Biochemist: This site mixes oily side chains with lysines and acidic residues, so a binder has to cover nonpolar surface without stranding charges away from water. The target is a bacterial nucleotidyltransferase domain-containing protein, and the binder is a nanobody.

The target sequence is: MDDTYIYSLAEEIKRKFNPEKIILFGSYAYGTPGEDSDIDLLVIMDTDLSVKEQAFLIRRELNSSIPIDILVKTPGEIEERFKLGDFFIKKIIEKGIVL

The starting nanobody is: EVQLVESGGGVVQPGGSLRLSCAASGSIYRINLMAWYRQAPGKQRELVALIFLGTLIISADSVKGRFTISRVNAKDTVYLQMNSLRPEDTALYYCYMVTQNGLIPSDYWGQGTLVTVSS

Predicted starting complex, target first:
Amino acid sequence: MDDTYIYSLAEEIKRKFNPEKIILFGSYAYGTPGEDSDIDLLVIMDTDLSVKEQAFLIRRELNSSIPIDILVKTPGEIEERFKLGDFFIKKIIEKGIVL
Amino acid sequence: EVQLVESGGGVVQPGGSLRLSCAASGSIYRINLMAWYRQAPGKQRELVALIFLGTLIISADSVKGRFTISRVNAKDTVYLQMNSLRPEDTALYYCYMVTQNGLIPSDYWGQGTLVTVSS
């Protein structure tokens, strides 16, 4: 794992979009990444765009030699999904790496 | 090498109050998540409340309005203020924390503190 590269991606997102939090999940956080593995980032932020549009804008602004998967959720969505027992969201919150 | 020390459990009458505390000790670390879980006899362990990164608070619907999770900013201590206690709140209450050293996360459970609500 190239920790310096992951931190640089997070710092670029922080600088350009000022999110509440950025959390690394997936194989780079809890698994063994393969050569074709995406870097999976959850970006928690408020936005006037749809979360999908916000994710697209963030990905467009990044220069990366490794594929990046950006997931945007608002703080309210995180709370709601967690309370509904969404295992995917719960794992990210409990086991992800905060950048 | 983080250790969680819980206190504040006990026996209380219905309608009463208790305050649980949990202090983390050990190596320098960043605490991402502080939580209380509970497990009643014959039931699965369930989330009571959590604080994620000091700002996001999530509480179970069954305790909303009655229990309040909080932390002390200068200390690695989390509290659970439990008001309007009911017999169904009887359970072993566990402190849970997730820490992060660089990019290496670790999680820790306390041994539990018993809360009994009975007349």

Structural biologist: The site spans helices, strands and a loop near the target's C-terminus, facing the nanobody's CDR loops and part of its framework. Numbering runs sequentially along each chain and follows no antibody scheme. Every structure and outcome here is a computed prediction, untested by experiment.

Biochemist: What does V98Q do in the nanobody's CDR3?

Structural biologist: It gives a predicted loss against the starting design. The binder's valine only grazes target E94, and glutamine merely brushes E94 and G96. Binder F52 picks up target K21, while binder R30 stops packing against the target's own V98. The likely cost is a polar amide with no hydrogen-bond partner on the target.

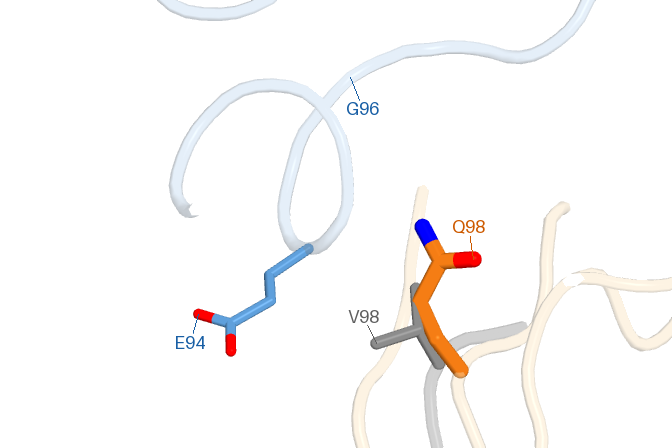
Binder V98Q near target E94 and G96, with the old side chain gray, the new one orange and target residues blue. Throughout, dashed lines are the polar contacts of just the one model drawn; the description keeps to bonds found in a majority of the models.

Biochemist: And I58D, in CDR2?

Structural biologist: That mutant is a predicted loss. Isoleucine lies against target E79, F82 and K83, whereas aspartate keeps only K83, and binder F52 also loses target V98. Aspartate probably covers the aromatic ring poorly and brings a negative charge close to E79.

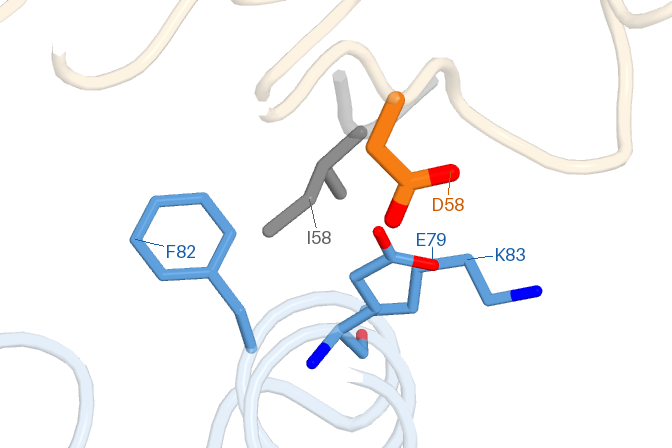
Binder I58D with target E79, F82 and K83.

Biochemist: What about Q100Y in CDR3?

Structural biologist: The predicted loss is large. Glutamine rests on target I97 and V98 and hydrogen-bonds to the backbone of that valine. With tyrosine, the nanobody cannot be placed reliably. I infer that a bulky ring cannot reproduce the slender amide's fit against the backbone.

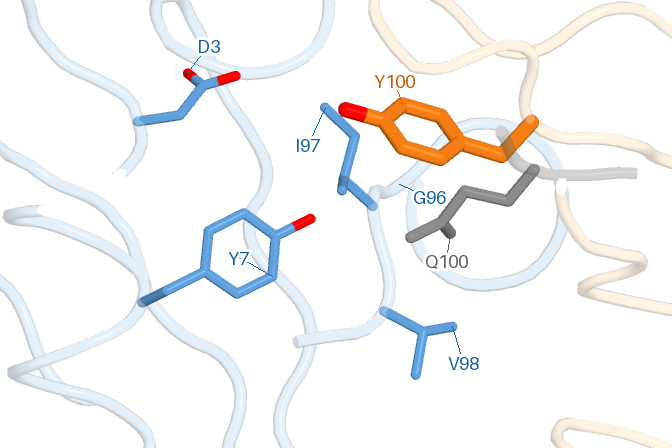
Binder Q100Y with target D3, Y7, G96, I97 and V98.

Biochemist: How does V98D fare in the binder?

Structural biologist: It brings a large predicted loss. Valine's light touch on target E94 gives way to a complex with no dependable arrangement. Glutamine already suggests that polarity is unwelcome here, and aspartate may add repulsion from the glutamate.

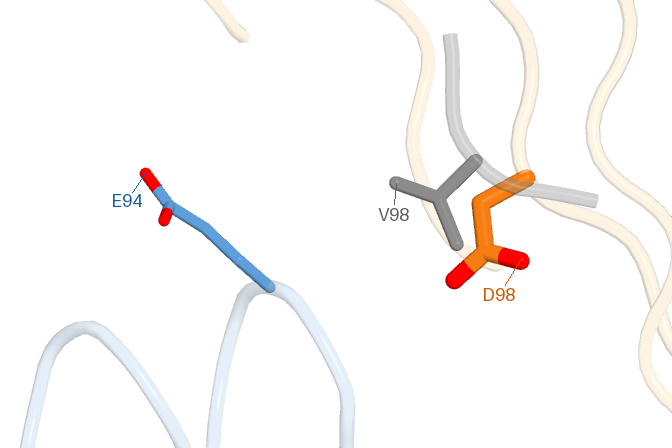
Binder V98D beside target E94.

Biochemist: What happens with L103F, also in CDR3?

Structural biologist: A predicted gain makes this mutant the running best. Leucine touches target D3, Y7 and I97. Phenylalanine keeps those and reaches I6, L24 and L99 too. The larger ring seems to fill a hydrophobic recess between helix and strands that leucine only partly occupies.

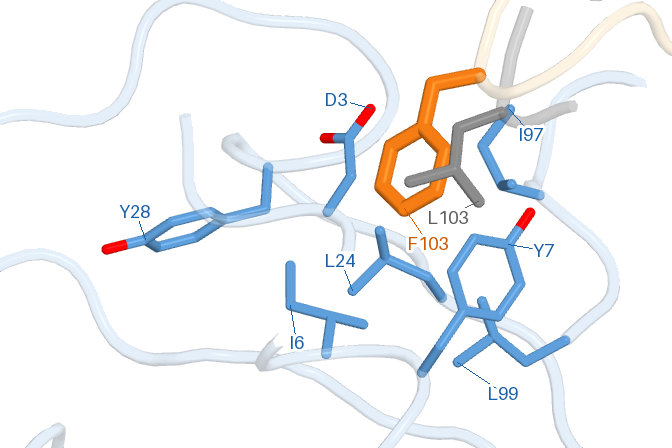
Binder L103F among target D3, I6, Y7, L24, I97 and L99.

Biochemist: With F103 in place, what does L53Y do in CDR2?

Structural biologist: The prediction is essentially unchanged, so leucine stays. Both side chains lie against target K21 and V98, and the ring and hydroxyl find no new partner.

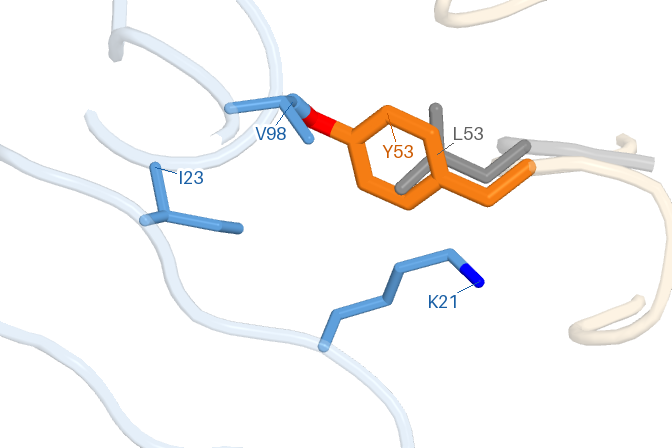
Binder L53Y with target K21, I23 and V98.

Biochemist: And F103N?

Structural biologist: This one comes out as a predicted loss. Asparagine hydrogen-bonds to target D3 and Y7 and still touches I97, but gives up I6, L24 and L99. Binder V98 settles against target E94, while binder N32 and F52 lose target V98. Hydrogen bonds at the rim, where water competes, apparently cannot repay the vacated nonpolar surface.

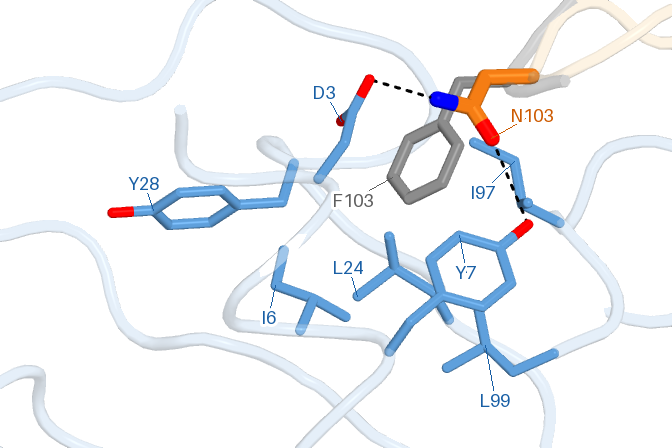
Binder F103N with target D3, I6, Y7, L24, I97 and L99.

Biochemist: What comes of the paired CDR3 substitutions V98I/P105L?

Structural biologist: Together they yield a predicted gain and become the running best. Isoleucine packs against target E94, which valine only grazed. Leucine keeps proline's contact with target I97 and adds K95. Meanwhile binder N32 loses target V98, and binder D107 loses its salt bridge to target K95. Glutamate and lysine have nonpolar stems, and covering them may outweigh those losses. Since the substitutions arrive together, neither can be credited alone.

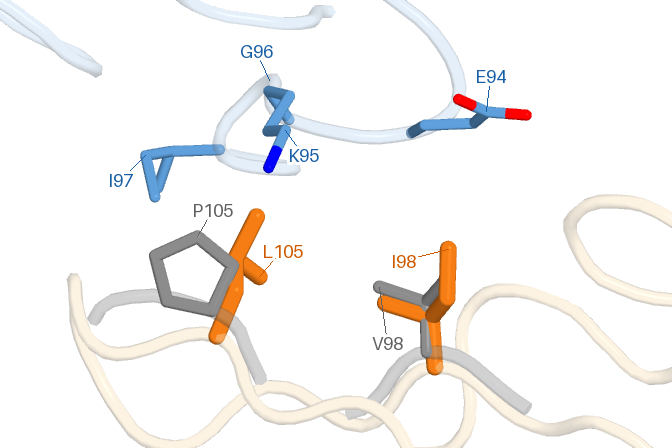
Binder V98I/P105L with target E94, K95, G96 and I97.

Biochemist: What if leucine is restored in this background, with F103L?

Structural biologist: The result is a predicted loss. Leucine retains target D3, Y7 and I97 but falls short of I6, L24 and L99, even though the backbone of binder G102 gains a hydrogen bond to target Y7. Phenylalanine is thus favored over leucine in both backgrounds, which supports the idea that filling the recess matters.

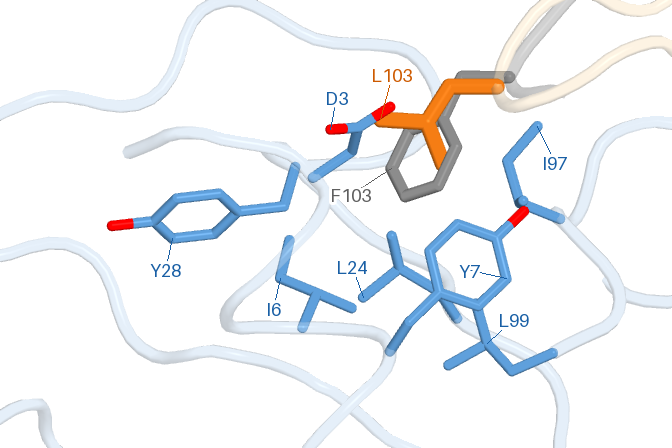
Binder F103L with target D3, I6, Y7, L24, I97 and L99.

Biochemist: How about R30G in CDR1?

Structural biologist: It makes no appreciable predicted difference, and arginine is kept. Arginine hydrogen-bonds to the backbone of target V98, while glycine has no lasting contact. That bond evidently contributes little, perhaps because water can replace it.

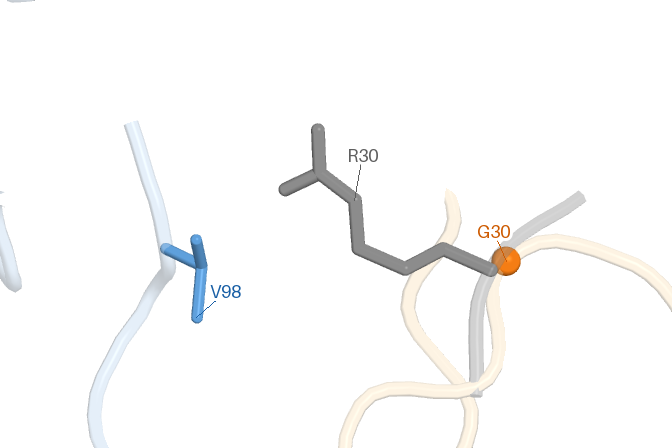
Binder R30G near target V98.

Biochemist: What does F52R do in CDR2?

Structural biologist: It causes a large predicted loss. Phenylalanine sits against target I23 and I93, and with arginine no trustworthy complex emerges. Putting a charged group among those isoleucines would probably strip it of water without offering a partner.

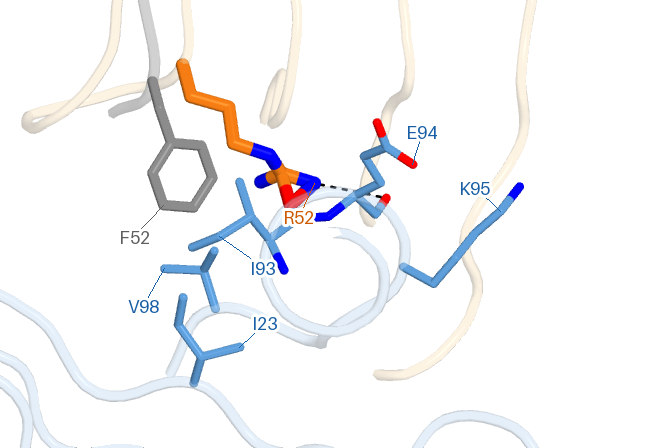
Binder F52R with target I23, I93, E94, K95 and V98.

Biochemist: And F52W?

Structural biologist: Here there is a predicted gain, and tryptophan joins the running best. It keeps target I23 and I93 and extends to I44, I78 and I92. Binder L53 trades target V98 for I23, and binder R30 loses its backbone hydrogen bond. The broader indole appears to fill an isoleucine-lined pocket more completely, which also fits the poor showing of arginine.

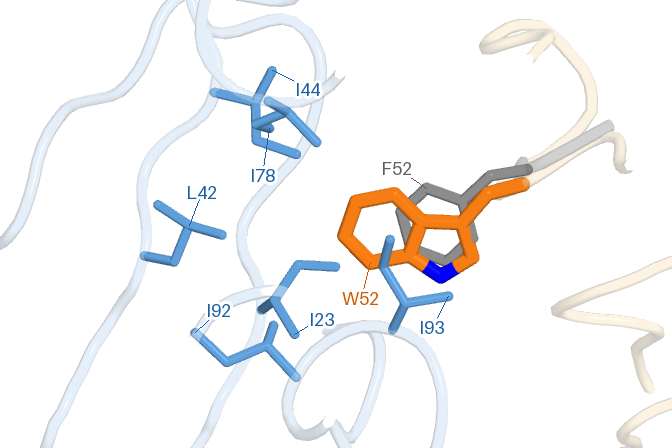
Binder F52W among target I23, I44, I78, I92 and I93.

Biochemist: What about L53F, next door?

Structural biologist: That registers as a predicted loss. Leucine now touches target K21 and I23, whereas phenylalanine touches K21 and V98. Binder R30 regains its hydrogen bond and binder L56 reaches target E79, but binder W52 loses target I92. Tyrosine was tolerated beside F52, so rings are not excluded as such. A ring here may disturb the seating of the larger tryptophan.

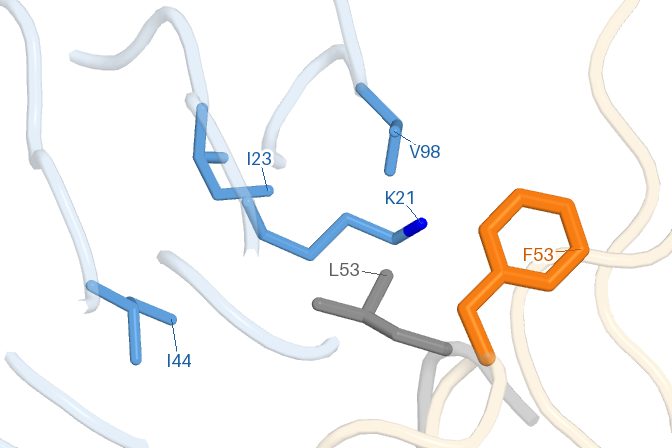
Binder L53F with target K21, I23, I44 and V98.

Biochemist: What is the effect of I98H in the binder?

Structural biologist: A large predicted loss follows. Histidine replaces isoleucine's packing on target E94 with a hydrogen bond to that residue's backbone, and binder L53 regains target V98. The contacts alone do not explain so steep a drop. Taken with glutamine and aspartate, though, it suggests that this position needs a nonpolar side chain.

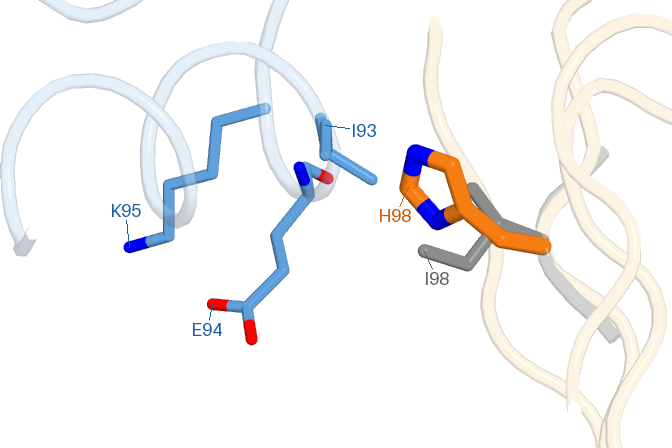
Binder I98H with target I93, E94 and K95.

Biochemist: And R30E?

Structural biologist: The predicted outcome is about level, so the running best stands. Arginine leans on target V98, and glutamate makes no persistent contact. As both removing the side chain and reversing its charge are tolerated, this position looks peripheral.

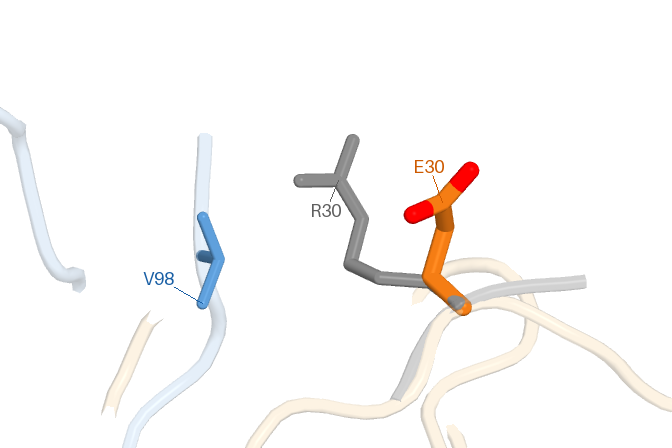
Binder R30E near target V98.

Biochemist: What does L50F do in CDR2?

Structural biologist: It gives neither a clear predicted gain nor a loss, and leucine remains. Either residue packs against target F82, and in the mutant binder I58 loses target K83. Pairing aromatic rings seems to offer no advantage over leucine here.

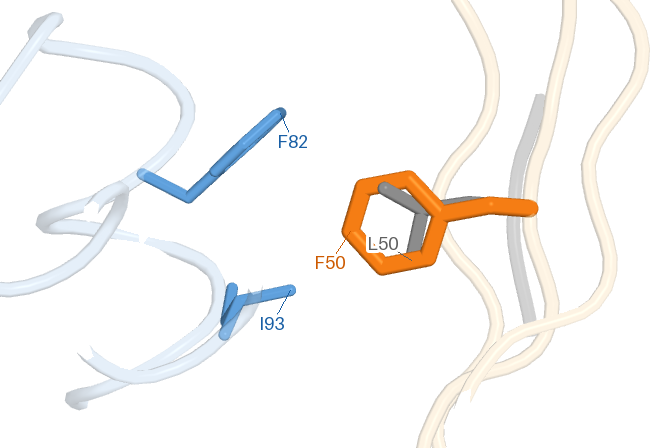
Binder L50F with target F82 and I93.

Biochemist: Which design is the best overall?

Structural biologist: The one carrying F52W/V98I/L103F/P105L. It shows a large predicted gain over the start, and its interface is modelled with confidence.

Its sequence is: EVQLVESGGGVVQPGGSLRLSCAASGSIYRINLMAWYRQAPGKQRELVALIWLGTLIISADSVKGRFTISRVNAKDTVYLQMNSLRPEDTALYYCYMITQNGFILSDYWGQGTLVTVSS

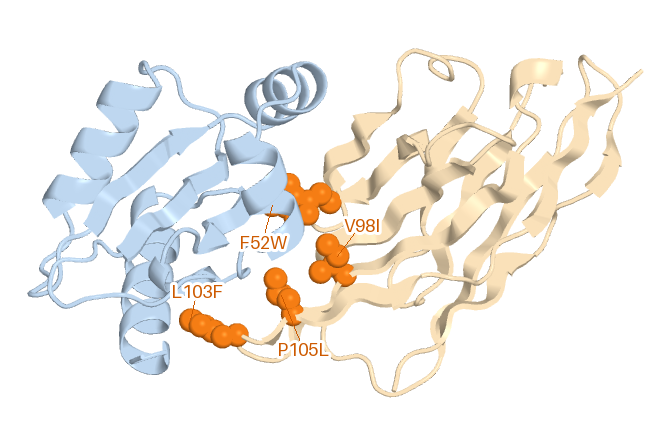
The whole final complex, with the target pale blue, the binder pale orange and side chains that differ from the start shown as orange spheres.

Biochemist: So what does this target want from a binder?

Structural biologist: The predictions favor large aromatic side chains in two hydrophobic hollows. Binder W52 fills the one formed by target I23, I44, I78, I92 and I93, and binder F103 reaches target I6, L24 and L99 beside Y7 and I97. Binder Q100 supplies a slim polar side chain that hydrogen-bonds to the backbone of target V98.

Around these anchors, the models favor aliphatic residues. Binder I58 covers target E79, F82 and K83, and binder L53 sits beside the tryptophan on target K21 and I23. Binder I98 and L105, favored as a pair, lie along target E94, K95 and I97. Binder position 50 accepts leucine or phenylalanine, and position 30 tolerates very different side chains.

The predictions argue against charge at binder positions 52 and 58, polar or charged residues at 98, a smaller side chain at 103, tyrosine at 100, and phenylalanine at 53 next to W52. Above all, they discourage giving up nonpolar packing for a new hydrogen bond.